Notebook: a minibinder against a DUF1492 domain-containing protein

The surface covered here is a helical face of the target, a DUF1492 domain-containing protein from Negativibacillus massiliensis. Leucine, isoleucine, valine and alanine side chains form a greasy strip along it, edged by polar and charged residues. The binder is a 78-residue minibinder that lays two of its helices, helix 2 and helix 3, along this strip. Every structure and every change in binding below is computed, not measured.

Target: MDNKEKCRYLNQYRIMHIEIDQITKELQRWQDLATRISPSYSDMPHGGGSDKVQTAAVEVAELTDKLNQKLHQAIMVQENIKKLLESLDDIKLRQLMFYRYINGMRWEEIAVRMDFNYRWVLRLHRKVLNQISEQAIESHIKTVIQL

Starting design: MSKLLEKLEDLAEKLKEKFGDNYNGDLSDFLEFFEEISELFKEIIKTSDDPKEILKAIKKFNEVVEFLKEFLKKRQKQ

Co-folded model of the target and the binder:
Amino acid sequence: MDNKEKCRYLNQYRIMHIEIDQITKELQRWQDLATRISPSYSDMPHGGGSDKVQTAAVEVAELTDKLNQKLHQAIMVQENIKKLLESLDDIKLRQLMFYRYINGMRWEEIAVRMDFNYRWVLRLHRKVLNQISEQAIESHIKTVIQL
Amino acid sequence: MSKLLEKLEDLAEKLKEKFGDNYNGDLSDFLEFFEEISELFKEIIKTSDDPKEILKAIKKFNEVVEFLKEFLKKRQKQ
């Protein structure tokens, strides 16, 4: 497993945050659509407005299921990544990796937060990736997926 | 207003009270509570034939989703 693949594993939690945000935006879009149409029809004969509210309701329910599935997956992935990072001996390297892959900080923000040079942060990141073994990653994956 | 909608509103308020800014417990407890709210919301959608009730449920649920987003954001920054 090269460092590119290690980064892909470590980035899983950050990517799940993006997916969760996209689902929540879609939920809001359906609310906005349903609200704009239905208040104007609440005092009118039934039928037309309630059809679009029902469409929105079905879509929101499906997105709710997807959201709950992603949230449960995100917890499991976050716990696995935290355990991997907590095994690092160096407190500074552990903190840097936590800022990046758990807190989702940009490299520039990490440099400012830790009072490090930007290039130094990137060197430390590469050093940590070289220390993380393929076996450690595979062991954490097997533990999560275990039937 | 139906009893299910009143219960949804009550659970939403209890979520905000229990998982406020000072909460330092398990994320899994938060998500179990959120899942309970999600199931109640879906029950309202499934059983109600009143568009006004459905809209109120959607609005309340999205308020809970916004609280969820802020809760996760705060815990990410810890």

In the starting design, helix 2 of the binder sets Leu27, Leu31, Phe34, Phe41 and Ile45 against the target's greasy strip, while Ser38 hydrogen-bonds to target Asn68 and Lys42 forms a salt bridge with target Asp65. Helix 3 adds Ile54, Leu55, Ile58, Phe61, Val65 and Leu68, with Gln76 near its end, by target His17 and Asn103. Each mutant is built on the working design, the best so far. Its mutations are carried forward only if binding is predicted to improve; otherwise the working design stands.

Trial 1. Phe61→Leu and Asn62→Gly, both in helix 3, binder against the target: no predicted change from the working design. Leu61 still rests on target Thr64, as Phe61 did. Asn62 had hydrogen-bonded to Gln31 and to the backbone of Leu27 on the target; Gly62 only grazes both. The losses may be tolerated because residue 61 remains greasy, though the pair cannot be separated.

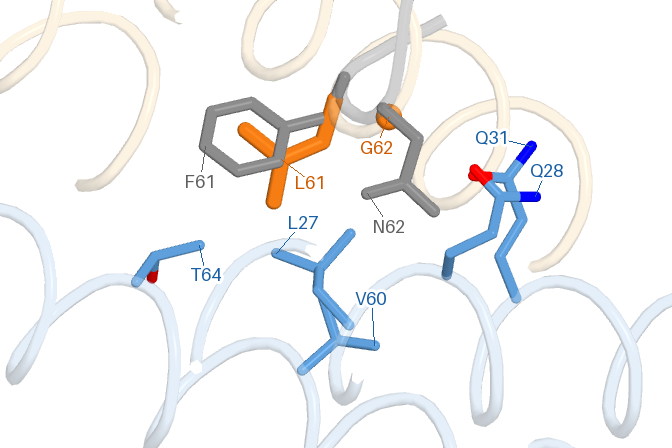
Close-up of Phe61→Leu and Asn62→Gly near target Leu27, Gln28, Gln31, Val60 and Thr64, with old side chains gray, new ones orange and target residues blue. These views use one predicted model apiece and draw its polar contacts as dashes; some don't hold up in repeat predictions, and the text doesn't count them.

Trial 2. The mutant with Phe34→Gly in helix 2 and Ile58→Tyr and Gln76→Tyr in helix 3 is predicted to associate far less readily with the target than the working design does. Phe34 had filled space against target Leu67, Asn68 and Leu71, Ile58 had lain on Gln31, and Gln76 had met His17 and Asn103. The mutant's position on the target is too uncertain for its new contacts to be read. Glycine's lack of a side chain at 34 is a plausible cause, but three mutations came together.

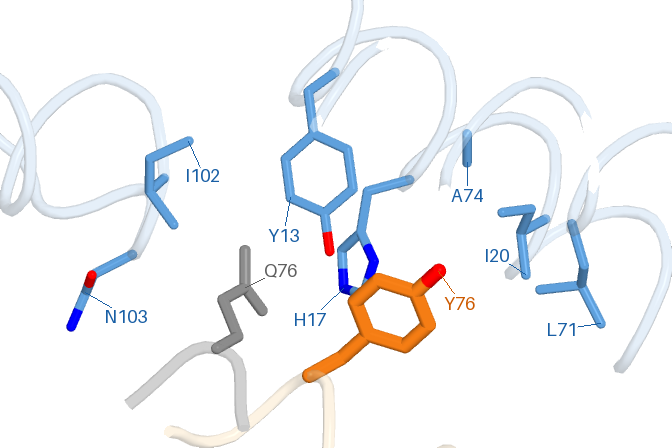
Close-up of Gln76→Tyr near target Tyr13, His17, Ile20, Leu71, Ala74, Ile102 and Asn103.

Trial 3. The mutant with Glu35→Val in helix 2 and Lys69→Arg in helix 3 is predicted to bind the target worse. Val35 lies against target Asn68, which Glu35 only grazed. Arg69 keeps the salt bridge to target Asp21 and adds a hydrogen bond to Thr24, but also sits near Lys25. That like charge may offset the gain. Elsewhere, Asn62 loses its contacts with target Leu27.

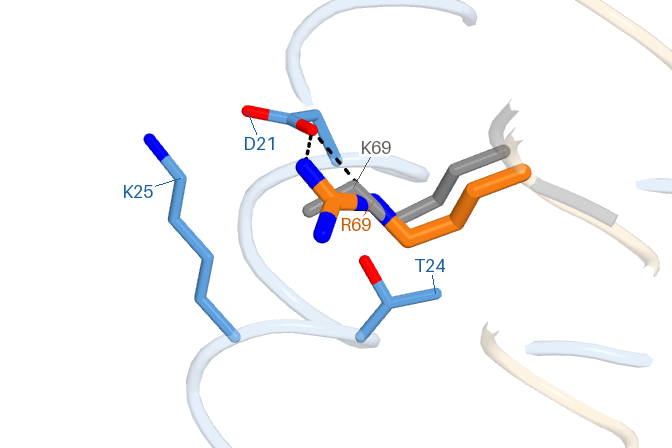
Close-up of Lys69→Arg near target Asp21, Thr24 and Lys25.

Trial 4. With Leu31→Val and Glu35→Ile in helix 2 and Leu55→Ile in helix 3, the mutant's predicted grip on the target is tighter than before. All three mutations are carried forward. Val31 keeps the contacts with target Leu71 and Ile75, Ile35 settles on Asn68, and Ile55 trades Ala34 for Ser38 while staying on Val53. Swapping a charged side chain for a greasy one at 35 may help here, but the three effects are not isolated.

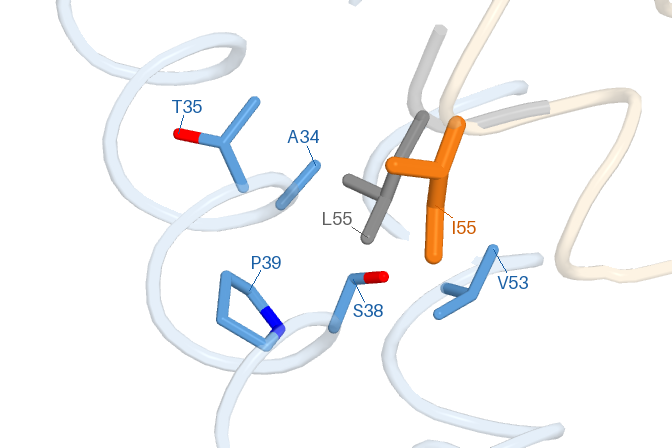
Close-up of Leu55→Ile near target Ala34, Thr35, Ser38, Pro39 and Val53.

Trial 5. Phe41→Tyr in helix 2, Lys69→Arg in helix 3 and Gln78→Asn at the chain's end, binder against the target: no predicted change from the working design. Tyr41 stays on target Val60, reaches Ala61 and hydrogen-bonds to the backbone of Ala57. Arg69 gains a salt bridge to Asp21 but again lies near Lys25, while Asn78 makes only glancing contacts. Tyrosine keeps phenylalanine's aromatic ring, which may be why the change at 41 is tolerated.

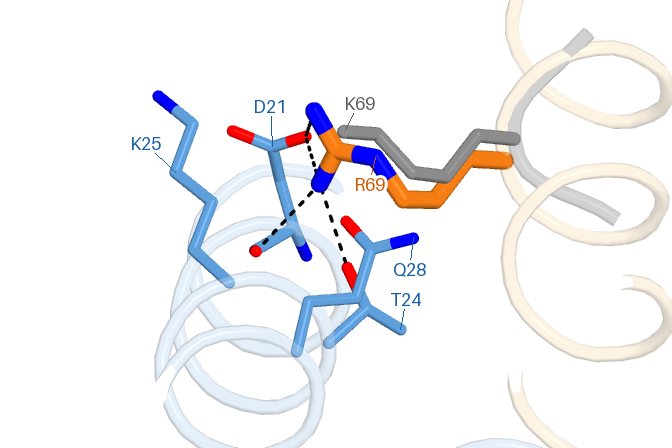
Close-up of Lys69→Arg near target Asp21, Thr24, Lys25 and Gln28.

Trial 6. The mutant with Ile45→Phe in helix 2 and Asn62→Thr in helix 3 is predicted to associate far less readily with the target than the working design does. On paper the contacts grow: Phe45 spreads from target Ala57 to Val60 and Ala61, and Thr62 adds a hydrogen bond to Gln31. They therefore do not explain the drop. Phenylalanine's extra bulk may carry a cost that a contact list misses.

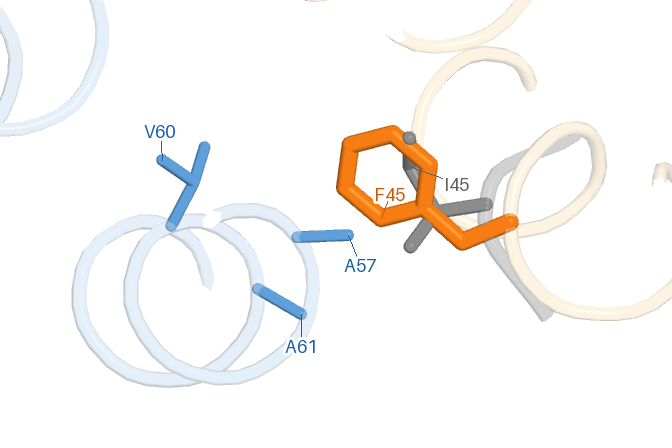
Close-up of Ile45→Phe near target Ala57, Val60 and Ala61.

Trial 7. The mutant with Lys42→His in helix 2 and Lys52→Asn and Phe61→Ala in helix 3 is predicted to bind the target far worse. Lys42 had made a salt bridge with target Asp65; His42 offers hydrogen bonds to Asp65, Thr64 and the backbone of Ala61 instead. Asn52 loses a salt bridge to target Asp43, and Ala61 merely brushes Val60 where Phe61 had covered Thr64. Lost charge pairing and lost bulk both fit the result, and neither can be singled out.

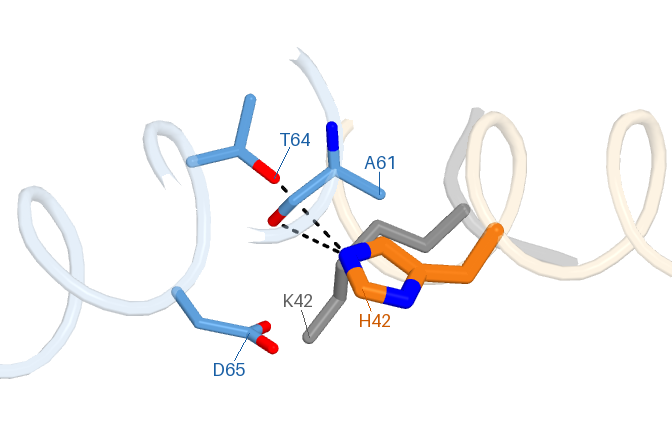
Close-up of Lys42→His near target Ala61, Thr64 and Asp65.

Trial 8. With Ile55→Thr, Leu72→Tyr and Gln76→Asn, all in helix 3, the mutant's predicted grip on the target is far looser than before. Thr55 only skims target Val53, where Ile55 had sat firmly. Tyr72 keeps His17 and adds Ile20, and Asn76 hydrogen-bonds to His17. The weak point may be residue 55, where a smaller, more polar side chain replaces a greasy one, but the trio is not separated.

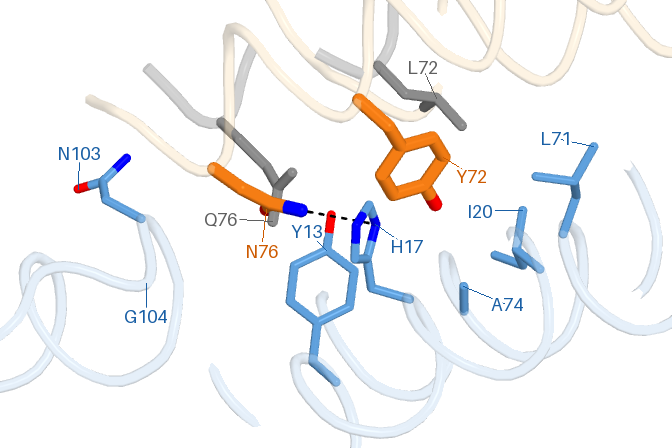
Close-up of Leu72→Tyr and Gln76→Asn near target Tyr13, His17, Ile20, Leu71, Ala74, Asn103 and Gly104.

Trial 9. Ile35→Leu in helix 2 with Lys59→His and Gln76→Pro in helix 3, binder against the target: a predicted regression from the working design. Leu35 stays on target Asn68 and adds His72. His59 exchanges its contact with Thr35 for a hydrogen bond to Gln31, and Pro76 moves from His17 to Asn103. Proline fits poorly within helices, which may contribute.

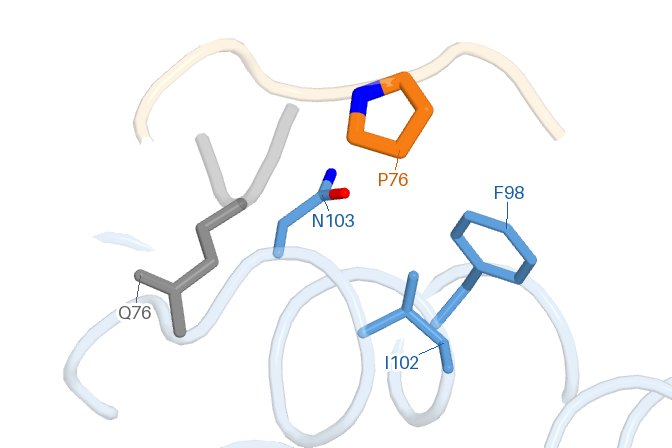
Close-up of Gln76→Pro near target Phe98, Ile102 and Asn103, with the old binder laid onto the new pose.

Trial 10. The mutant with Ser28→Leu in helix 2 and Ile58→Leu in helix 3 is predicted to associate less readily with the target than the working design does. Leu28 stays on target Ile75, as Ser28 did. Leu58 keeps Ala57, adds Val60 and hydrogen-bonds to Gln31 through its own backbone, while neighboring Ile55 lets go of Ser38. These contacts do not clearly explain the loss.

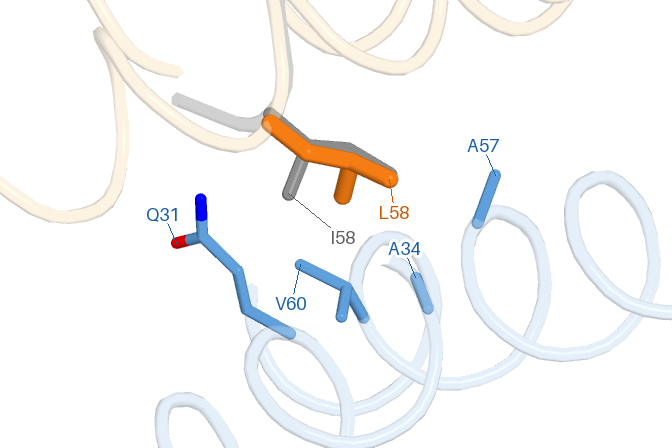
Close-up of Ile58→Leu near target Gln31, Ala34, Ala57 and Val60.

Trial 11. The mutant with Leu27→Phe and Ser38→Ala, both in helix 2, is predicted to bind the target far worse. Phe27 gains a firmer contact with target Gln78 than Leu27 had. Ala38, however, only grazes Asn68, to which Ser38 had hydrogen-bonded. Alanine cannot make that side-chain bond, a likely part of the loss, though Phe27 may share the blame.

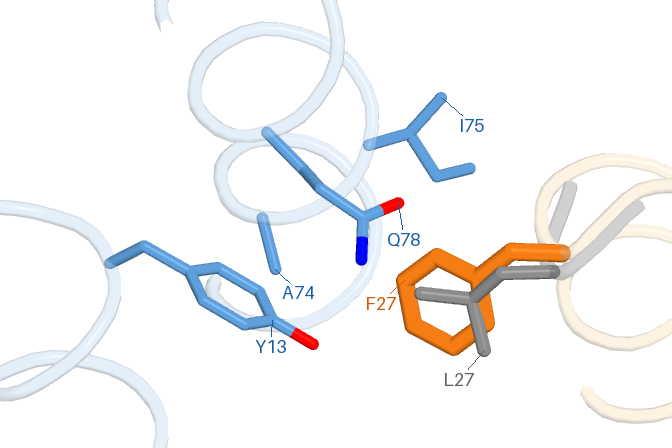
Close-up of Leu27→Phe near target Tyr13, Ala74, Ile75 and Gln78.

Trial 12. With Asn62→Gly and Gln76→Met, both in helix 3, the mutant's predicted grip on the target is tighter than before, and both mutations are carried forward. Gln76 had touched only target His17; Met76 covers Arg14, His17 and Asn103. Gly62 gives up most of its contact with Gln31. Methionine's long, greasy side chain is the likelier source of the gain, since Gly62 also appeared in Trial 1 without a predicted benefit.

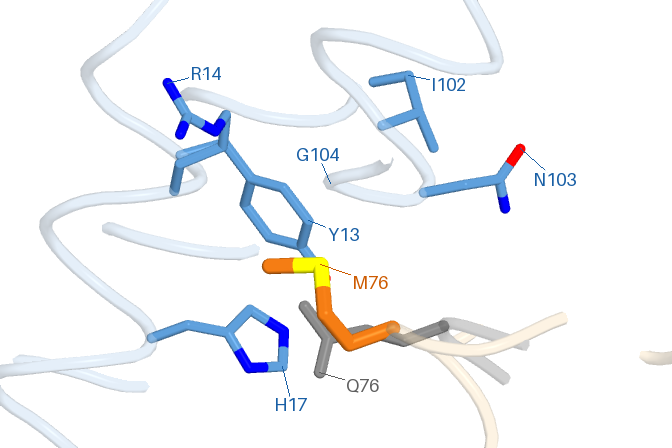
Close-up of Gln76→Met near target Tyr13, Arg14, His17, Ile102, Asn103 and Gly104.

Trial 13. Asn24→Asp in a loop and Glu66→Lys in helix 3, binder against the target: no predicted change from the working design. Residue 24 has no lasting contact with the target before or after, and residue 66 only grazes target Gln28 either way. Even a reversed charge may matter little where so little is touched.

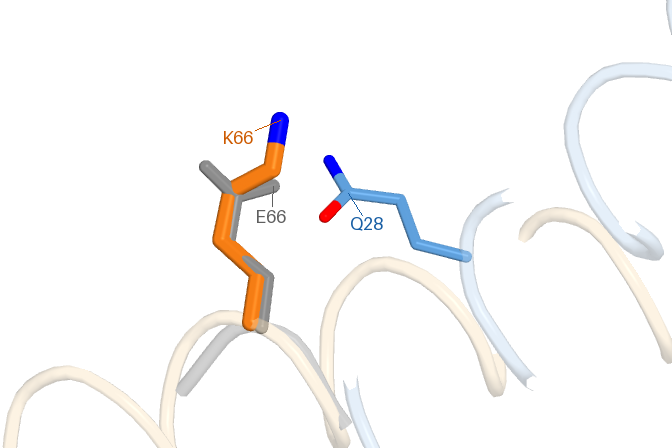
Close-up of Glu66→Lys near target Gln28.

Trial 14. The mutant with Ser38→Ala in helix 2 and Met76→Arg in helix 3 is predicted to associate far less readily with the target than the working design does. Ala38 again loses the hydrogen bond to target Asn68, though nearby Glu39 picks one up. Arg76 hydrogen-bonds to His17 and keeps Asn103, but leaves Arg14. Two arginines repel, which may count against this swap.

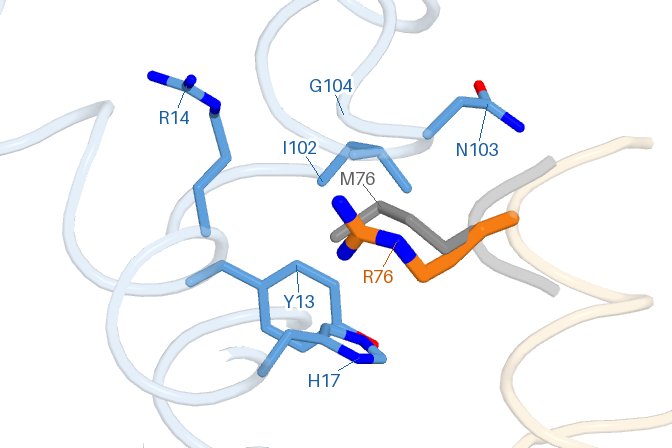
Close-up of Met76→Arg near target Tyr13, Arg14, His17, Ile102, Asn103 and Gly104.

Trial 15. The mutant with Lys42→Arg in helix 2 and Phe61→Thr in helix 3 is predicted to bind the target far worse. Arg42 preserves the salt bridge to target Asp65 and shifts its packing to Ala61. Thr61 only skims Val60 and Thr64, where Phe61 had lain squarely on Thr64. Since the charge pair survives, the loss of a large greasy side chain at 61 is the likelier cause.

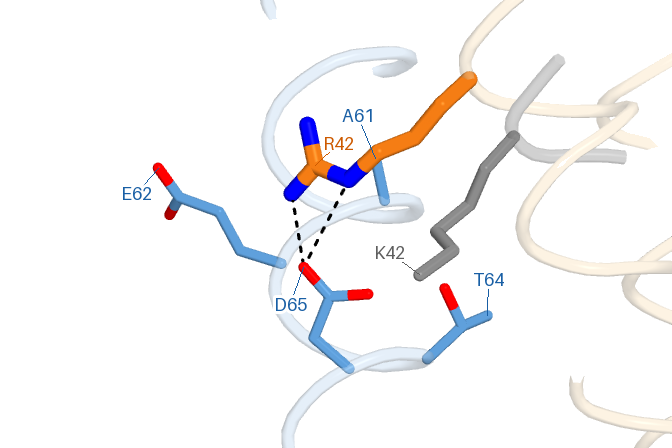
Close-up of Lys42→Arg near target Ala61, Glu62, Thr64 and Asp65.

Trial 16. With Lys60→Thr, Glu66→Lys and Met76→Arg, all in helix 3, the mutant's predicted grip on the target is looser than before. Residue 60 has no lasting contact with the target, and residue 66 only grazes Gln28. Arg76 holds His17 but loses Arg14 and Asn103, so the charged side chain at 76 is the likeliest culprit. The drop is smaller than in Trial 14, where Ser38→Ala was also present.

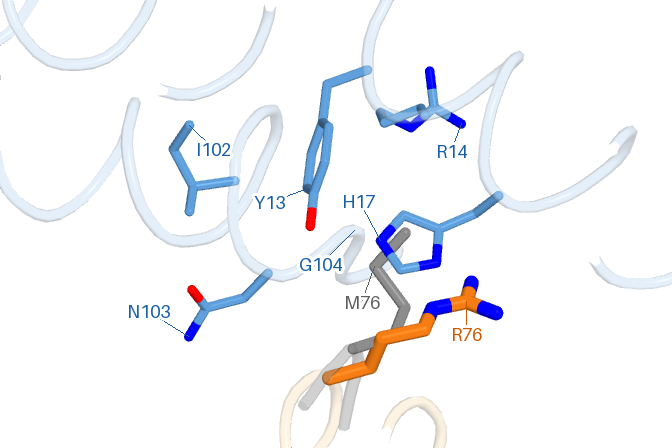
Close-up of Met76→Arg near target Tyr13, Arg14, His17, Ile102, Asn103 and Gly104.

Trial 17. Ile54→Leu, Leu68→Tyr and Leu72→Met, all in helix 3, binder against the target: a large predicted regression from the working design. Leu54 stays on target Val53 and Met72 on His17. Tyr68 gives up Leu67, keeps Leu71 and adds Ile20 and Thr24, while Met76 loses Arg14. Tyrosine's bulk and polar hydroxyl may suit this greasy spot poorly, but the mutations are not separated.

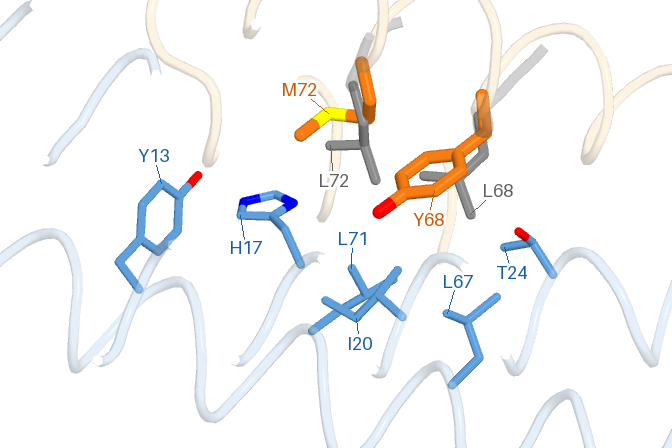
Close-up of Leu68→Tyr and Leu72→Met near target Tyr13, His17, Ile20, Thr24, Leu67 and Leu71.

Trial 18. The mutant with Phe34→Gln in helix 2 and Ile58→Asn and Leu68→Asn in helix 3 is predicted to associate far less readily with the target than the working design does. Phe34 and Leu68 had both covered target Leu67 and Leu71, and Ile58 had lain on Gln31, Ala34 and Ala57. The mutant's placement is too uncertain to read new contacts. Three polar side chains replacing greasy ones plausibly weaken the core of the interface.

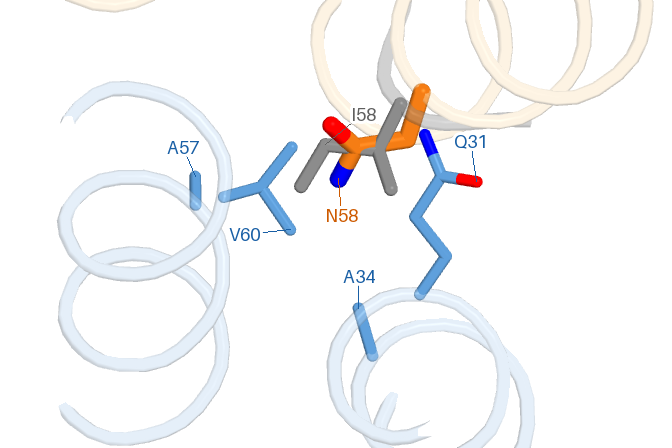
Close-up of Ile58→Asn near target Gln31, Ala34, Ala57 and Val60.

Trial 19. The mutant with Phe41→Ile and Lys42→Arg, both in helix 2, is predicted to bind the target about as well. Ile41 loses the contact with target Val60, but neighboring Ile45 takes up Val60 and Ala61. Arg42 keeps the salt bridge to Asp65, and its retained positive charge may help explain the tolerance.

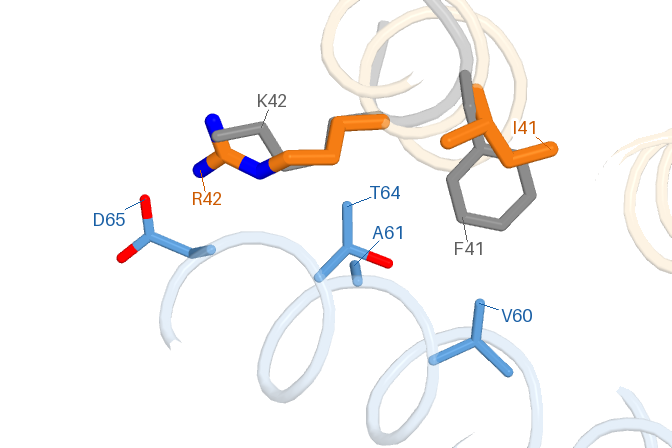
Close-up of Phe41→Ile and Lys42→Arg near target Val60, Ala61, Thr64 and Asp65.

The best design overall is the one reached in Trial 12. It differs from the start by Leu31→Val, Glu35→Ile, Leu55→Ile, Asn62→Gly and Gln76→Met, and is predicted to bind better than the starting design.

Final design: MSKLLEKLEDLAEKLKEKFGDNYNGDLSDFVEFFIEISELFKEIIKTSDDPKEIIKAIKKFGEVVEFLKEFLKKRMKQ

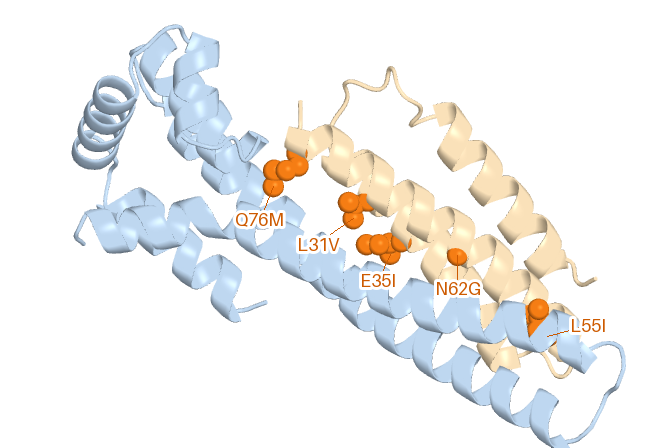
The whole final complex, target pale blue and binder pale orange, with the side chains that differ from the start as orange spheres.

What this target wants from a binder, as far as the predictions go, is a greasy core with a few well-placed polar contacts. They favor keeping Phe34, Ile58 and Leu68 against the target's Leu67, Leu71, Gln31 and Ala57; every set that altered them lost ground, most heavily when polar residues or glycine came in. Position 61 seems to need greasy bulk: leucine is tolerated, while alanine and threonine appear only in sets that fall far. Isoleucine is the favored choice at 35 and 55, and at 45 phenylalanine is best avoided.

Among polar contacts, Ser38 is worth keeping for its hydrogen bond to target Asn68, since both sets with alanine there fall far. Position 42 favors a positive charge facing Asp65, from lysine or arginine. At 76, beside Arg14 and His17, methionine is favored and arginine disfavored; tyrosine, asparagine and proline also appear only in losing sets. Position 41 is more forgiving, accepting tyrosine or isoleucine, and positions 24 and 66 seem to matter little. Most mutations were tried in company, so these preferences remain tentative until each is tested alone.